# Binding a PRC-barrel domain, substitution by substitution

The target is a PRC-barrel domain-containing protein from Methanolobus.

Target sequence: MTETFTLGIGERRNITKSFWGTIEDIMYCGMSSENTFSIGLLFSKGYQGHALNLYFPKRSSYITLNKRKYYIIDVNSEYITLQLPE

Starting minibinder: NEDSAGETPEERERRRFVVTRHVNDFAKVLVLVEEALGRPGGPEVARLVRALIDAMMELQDAGAKRVPRKLRKARRFARELLRAAAREAAQ

Predicted structure:
Amino acid sequence: MTETFTLGIGERRNITKSFWGTIEDIMYCGMSSENTFSIGLLFSKGYQGHALNLYFPKRSSYITLNKRKYYIIDVNSEYITLQLPE
Amino acid sequence: NEDSAGETPEERERRRFVVTRHVNDFAKVLVLVEEALGRPGGPEVARLVRALIDAMMELQDAGAKRVPRKLRKARRFARELLRAAAREAAQ
């Protein structure tokens, strides 16, 4: 059975633990246009809590974050549903 | 706003997509270094990790005219980080 998770706007999920606290969480940032959505990559507080905004085409089948593929089940102005790797 | 002058919304979105690919590739370097060391790096590696992250932030925020320079900066730090991590892993 394949596990999925859903993030509404501004919601976060931890995707990895890093010794350096580099990239730990992702956040759904919503649709930046009709055909583009945004994912925030969140660094740990040890790097001043900065985030990177990544932009992906709405029609993407998957996104790769930290060398892991997250398949896109649904994406819209309210939420994104991703399939967990493995 | 000289960095974004004359850029259409469509050109901006395309630029964001291109920059996203580069930033995500640099994030992979951070993962590779962590995997290669299996432990926190020493002071040189730590400084270079911070420098690369800062360069990724600058690249993300850059207007179209500055993207090439910011990309070269991030690439330089990524290469230096990989070399420093390789030296440390060999110890």
């Amino acid at each position: 059975m394949t596990e999925t998770f859903t993030l509404g706007i501004g919601e976060r999920r931890n995707i990895t633990k890093s010794f350096w606290g580099t990239i730990e969480d992702i956040m759904y940032c919503g649709m930046s246009s009709e055909n583009t959505f945004s994912i925030g990559l969140l660094f740990s507080k040890g790097y001043q809590g900065h985030a990177l905004n990544l932009y992906f085409p709405k029609r993407s089948s998957y996104i790769t974050l930290n060398k892991r593929k997250y398949y896109i089940i649904d994406v819209n102005s309210e939420y994104i549903t991703l399939q967990l790797p493995e | 706003n000289e960095d974004s002058a004359g850029e259409t919304p469509e050109e901006r979105e395309r630029r964001r997509f291109v920059v996203t690919r580069h930033v995500n590739d640099f994030a992979k370097v951070l993962v590779l270094v962590e995997e290669a060391l299996g432990r926190p790096g020493g002071p040189e590696v730590a400084r270079l990790v911070r420098a690369l992250i800062d360069a990724m932030m600058e690249l993300q925020d850059a207007g179209a005219k500055r993207v090439p320079r910011k990309l070269r900066k991030a690439r330089r730090f990524a290469r230096e980080l990989l070399r420093a991590a390789a030296r440390e892993a060999a110890q």

All structures and changes in binding described here are computed, not measured.

## The helix faces and their connecting loop

Does the binder substitution R16->I gain or lose affinity relative to the starting design?

Prediction: It loses much of its computed affinity, so the start remains the incumbent, the best design so far. R16, on helix 1, lies against target Y55, whereas the variant cannot be placed reliably. Short, branched isoleucine may be unable to reach across that ring as arginine does.

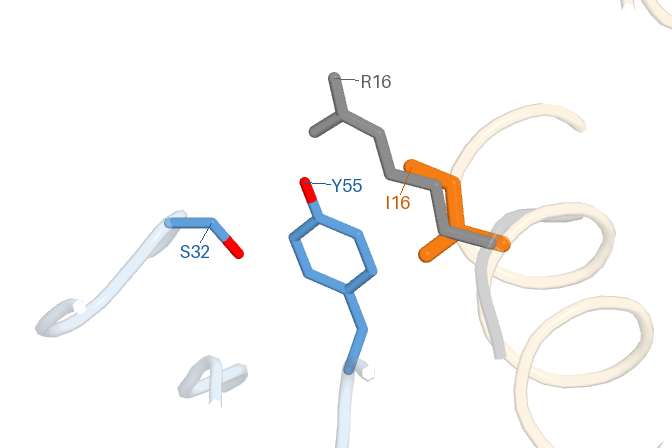
R16->I overlaid on the earlier pose near target Y55, with the old side chain gray, the new one orange and target residues blue. Each close-up shows one of several predicted models, with close polar atoms joined by dashes; a bond that most other predictions lack is treated as absent in the text.

I am considering ordering A27->V. Does it bind better or worse than the incumbent?

Prediction: Better; modelled binding improves, and this becomes the incumbent. On helix 1, alanine only grazes target I23 and N66, and valine lightly meets target L41, L52 and N66. A little extra nonpolar bulk probably fills spare room.

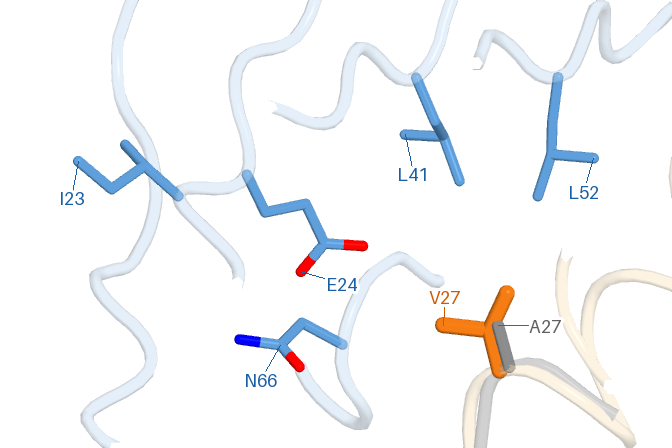
A27->V among target I23, L41, L52 and N66.

What happens to binding with M57->F?

Prediction: It likely stays put, and methionine is retained. M57, on helix 2, rests on target H50, while phenylalanine also reaches target F43, Y47, A51 and L52. Hydrogen bonds appear elsewhere, but binder V49 leaves target Y47. Broader contact brings no clear predicted benefit.

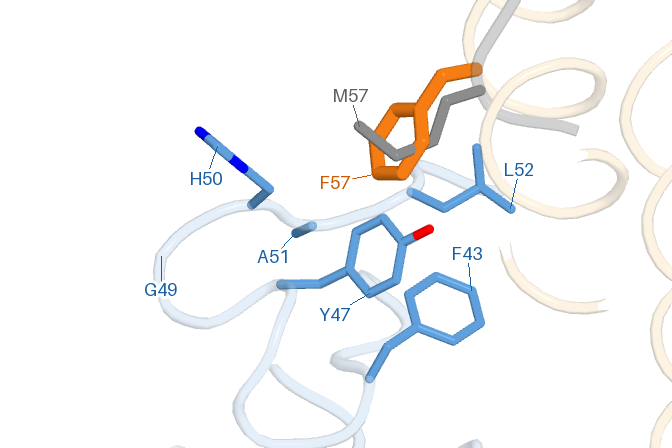
M57->F beside target F43, Y47, H50, A51 and L52.

Imagine changing the incumbent only by P40->D. How does its affinity compare?

Prediction: Expected affinity is far lower, and the incumbent stands. The loop proline brushes target W20; with aspartate, no dependable binding arrangement emerges. A negative charge may be poorly tolerated beside this aromatic patch.

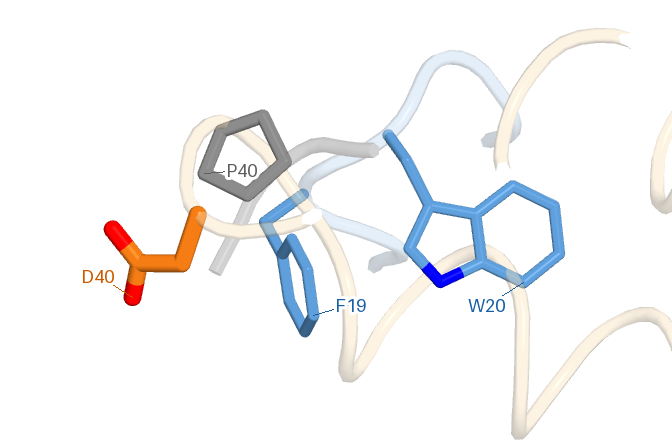
P40->D overlaid on the earlier pose near target F19 and W20.

Is binding enhanced by V31->Y?

Prediction: No, modelled binding is essentially unaltered, so valine stays. On helix 1, V31 touches target N66 and K67. Tyrosine trades the K67 contact for target T16 and hydrogen-bonds to the backbone of target I23, apparently an even exchange.

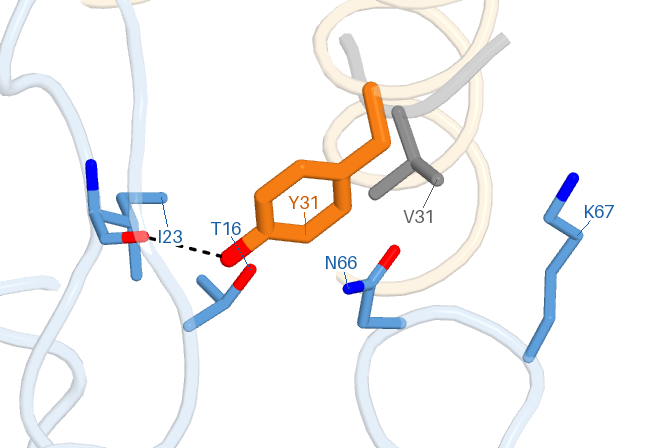
V31->Y with target T16, I23, N66 and K67.

Would ordering L30->F give me a better binder?

Prediction: No, a worse one is expected, so leucine stays. This helix 1 residue skims target F43, whereas phenylalanine leans on target T22. Binder Q60 shifts its contacts, and binder E35 loses its salt bridge to target K67, suggesting that the ring disturbs the surrounding fit.

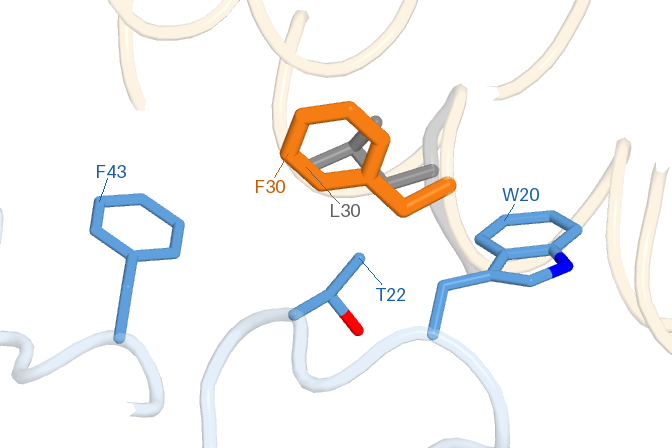
L30->F near target W20, T22 and F43.

Does V23->L/G41->P gain or lose affinity?

Prediction: It gains predicted affinity and becomes the incumbent. On helix 1, leucine keeps valine's partners, target L52 and L54. In the loop, proline settles against target W20, which glycine hardly reaches, while binder V31 loses contact with target K67. Fuller hydrophobic packing or a stiffer loop could help, but neither substitution is tested alone.

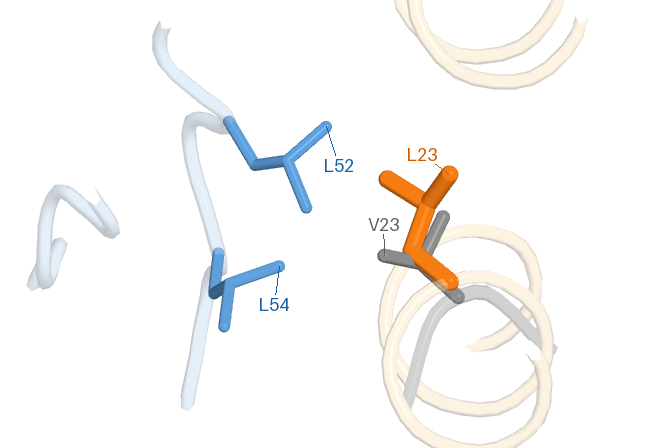
V23->L against target L52 and L54.

## Charged side chains and aromatic patches

Suppose I order K28->A. Does it bind better or worse?

Prediction: Neither; computed binding is about the same, and lysine remains. Both residues touch target K67 from helix 1, so the long, charged side chain seems to add little.

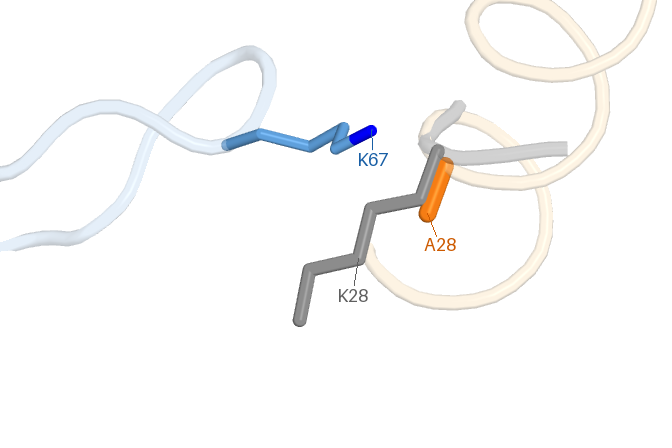
K28->A beside target K67.

What does P40->Q do to binding?

Prediction: Binding is expected to hold steady, leaving the incumbent in place. Proline's glancing contact with target W20 gives way to glutamine resting on target F19. Proline is thus dispensable here, at least beside binder P41. The earlier aspartate result may reflect its charge or the different loop it entered.

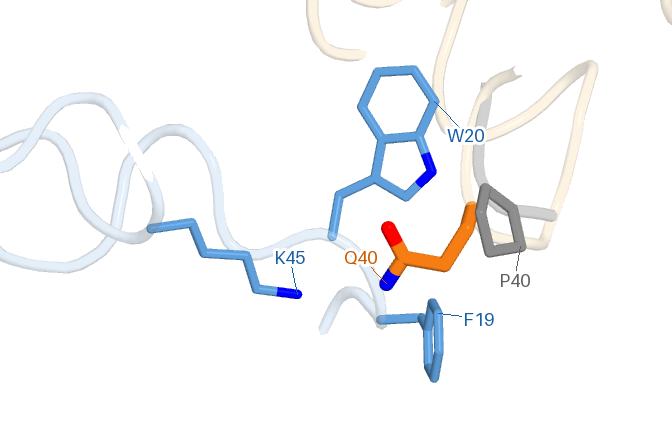
P40->Q near target F19, W20 and K45.

Picture a version differing only by E34->Y. How does its affinity compare?

Prediction: Computed affinity is far lower, so glutamate stays. From helix 1, E34 hydrogen-bonds to target S18, T22 and the F19 backbone, and lies against target W20. The variant has no trustworthy placement. A bulky ring probably cannot reproduce the carboxylate's network.

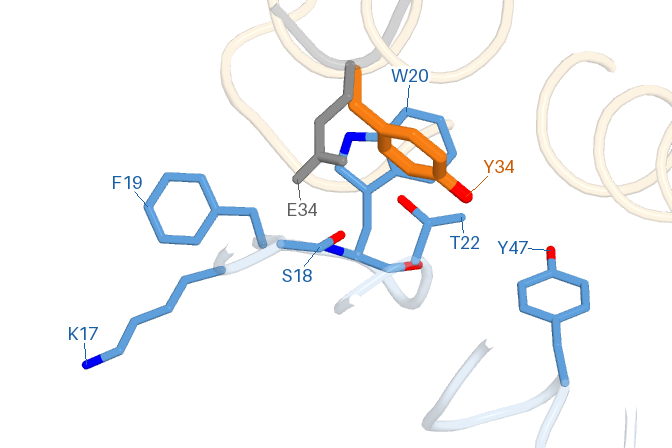
E34->Y overlaid on the earlier pose beside target S18, F19, W20 and T22.

Does R50->M enhance binding?

Prediction: No, modelled binding is greatly diminished, and arginine is kept. Both side chains lie against target Y47 from helix 2, so the contacts do not explain the drop. Losing the attraction between a positive charge and the ring is one possibility.

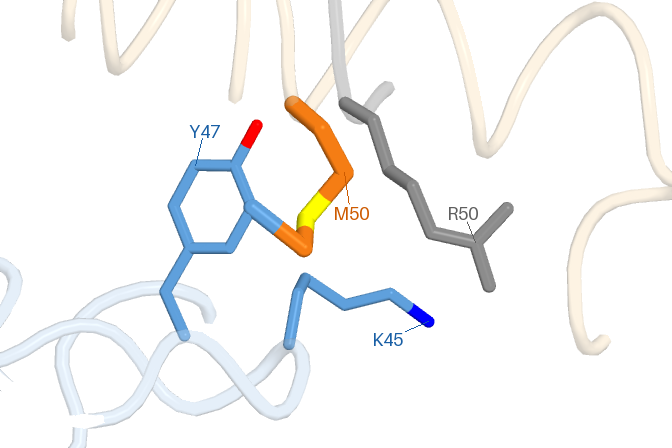
R50->M near target K45 and Y47.

Would M57->R give me a better binder than I have now?

Prediction: No, it is predicted to be worse and is set aside. Methionine now touches target H50, A51 and L52. Arginine keeps only H50, adding a hydrogen bond to it, and binder L23 separates from target L52. Since phenylalanine is tolerated, this site seems to prefer nonpolar coverage.

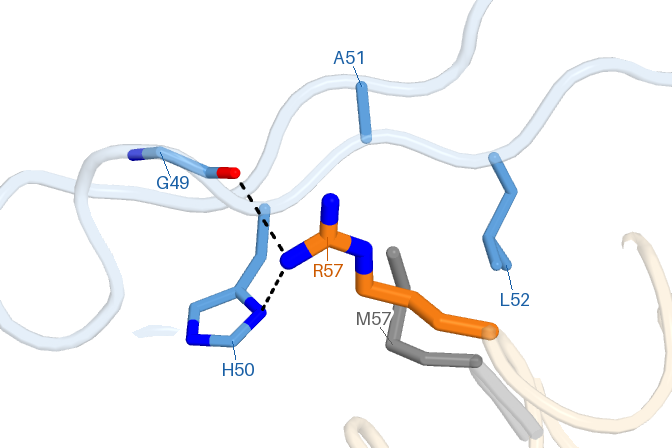
M57->R beside target H50, A51 and L52.

Does L32->D gain or lose affinity against the incumbent?

Prediction: It gains modelled affinity and is carried forward as the incumbent. Leucine, on helix 1, scarcely meets target K67, whereas aspartate forms a salt bridge with it. Nearby, binder V27 gains contact with target N66, and binder V31 moves from that residue to target K67. Charge complementarity is the likely benefit.

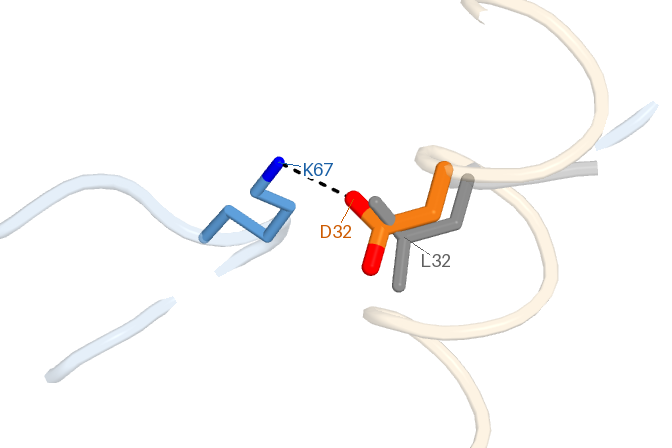
L32->D facing target K67.

## The target's strands and flanking loops

If I order V27->F/R39->A, does it bind better or worse?

Prediction: Worse; expected binding drops, and neither substitution is kept. Phenylalanine retains valine's contacts with target I23 and N66 and adds target I15 and L41. In the loop, alanine preserves arginine's backbone hydrogen bond to target W20. Crowding by the ring or loss of the charge could be responsible; the pair cannot distinguish them.

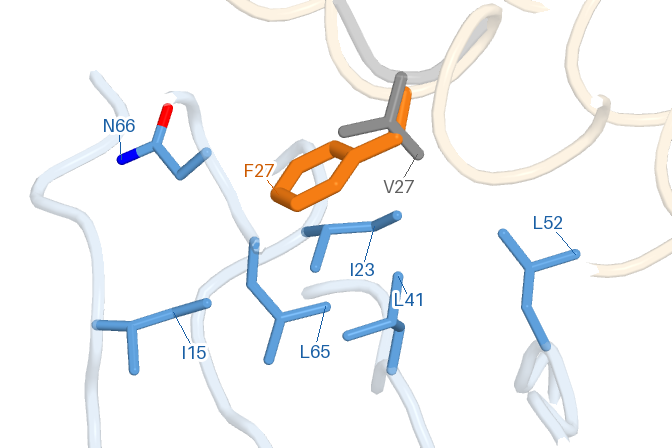
V27->F among target I15, I23, L41 and N66.

What happens to binding with N24->L?

Prediction: It likely stays level, and asparagine remains. On helix 1, a hydrogen bond to the backbone of target T64 is exchanged for packing against target L54 and F56, while binder V27 leaves target N66. The gains and losses appear to cancel.

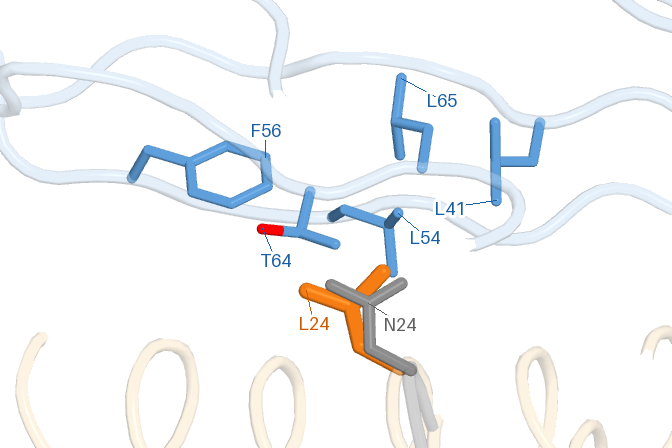
N24->L near target L54, F56 and T64.

Imagine E35->P as the only difference from the incumbent. How does affinity compare?

Prediction: Modelled affinity is lower, so glutamate stays. Its salt bridge to target K67 disappears, proline finds no lasting partner, and binder V27 loses target N66. Proline, lacking a backbone amide hydrogen, may also distort helix 1.

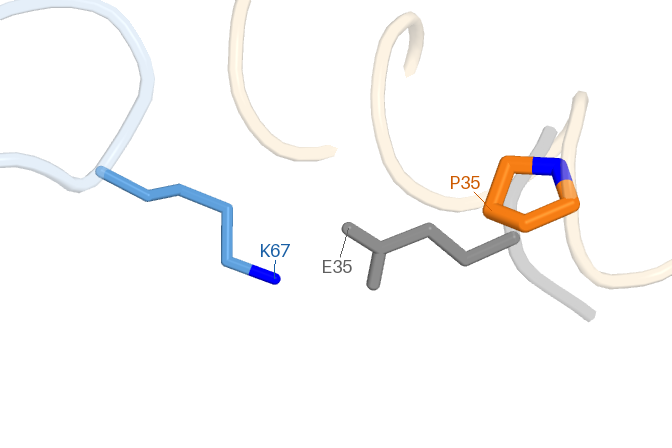
E35->P beside target K67.

Is binding enhanced by L23->R?

Prediction: No, computed binding is sharply diminished, and leucine is retained. Leucine spans target L52 and L54; arginine keeps L54 and hydrogen-bonds to the backbone of target N53. Binder N24, V27 and V45 lose their respective contacts with target T64, N66 and W20, despite some new packing elsewhere. Placing a charge on this hydrophobic patch is probably costly.

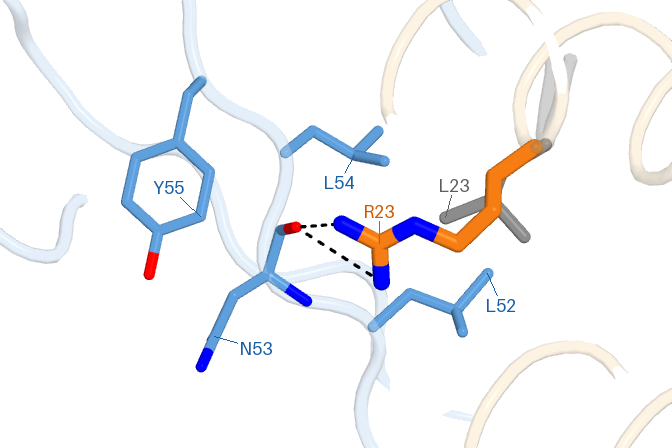
L23->R against target L52, N53 and L54.

Would ordering R39->L/I53->Y improve on my binder?

Prediction: No, a worse binder is expected, and the incumbent holds. Loop position 39 swaps its backbone hydrogen bond to target W20 for contact with target F19. On helix 2, tyrosine keeps isoleucine's partners, target F43 and Y47, and adds target H50. Binder E34 gains hydrogen bonds, but binder V27 leaves target N66. Either substitution could cause the decline.

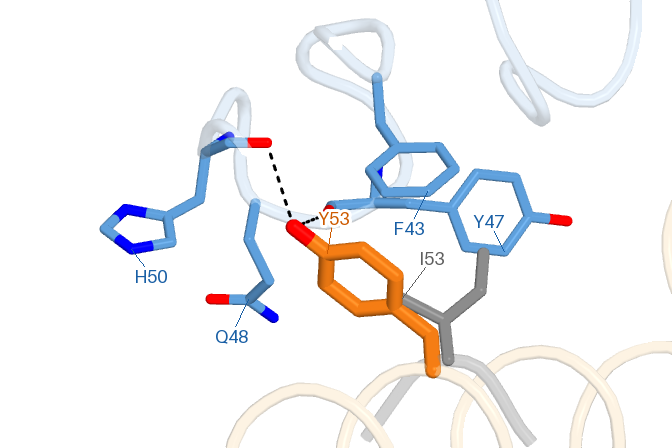
I53->Y beside target F43, Y47 and H50.

## What this target wants

The best design carries V23->L/A27->V/L32->D/G41->P and is predicted to bind far better than the start.

Final sequence: NEDSAGETPEERERRRFVVTRHLNDFVKVLVDVEEALGRPPGPEVARLVRALIDAMMELQDAGAKRVPRKLRKARRFARELLRAAAREAAQ

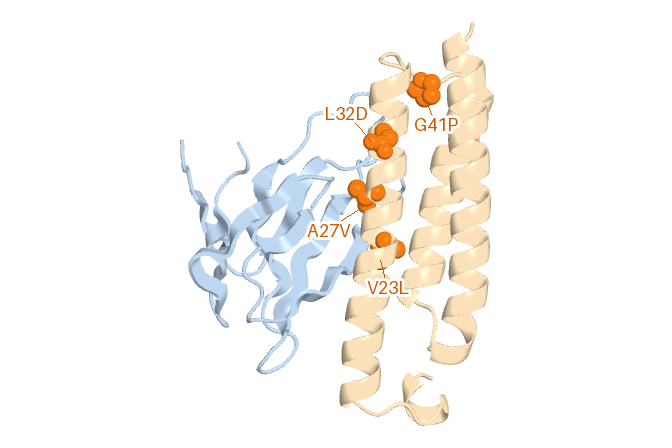
The final complex, with the target pale blue, the binder pale orange and side chains that differ from the start as orange spheres.

The predictions favor moderately sized nonpolar side chains along the binder's helices: L23 against target L52 and L54, V27 beside target I23 and N66, leucine at 30, and methionine or phenylalanine at 57. Binder V33, L37, P41, V45 and V49 surround target W20 in the model, though their individual contributions are untested.

They also favor well-placed charges: binder R16 and R50 against target Y55 and Y47, binder E34 hydrogen-bonding to target S18, and binder D32 and E35 pairing with target K67. Binder positions 24, 28 and 31 tolerate the alternatives tried, and 40 accepts glutamine beside P41.

The predictions argue against replacing R16, E34 or R50, and against arginine at 23 or 57, aspartate at 40, phenylalanine at 30 and proline at 35. None of the variants with a new aromatic ring improves predicted binding, even when the ring touches more of the target.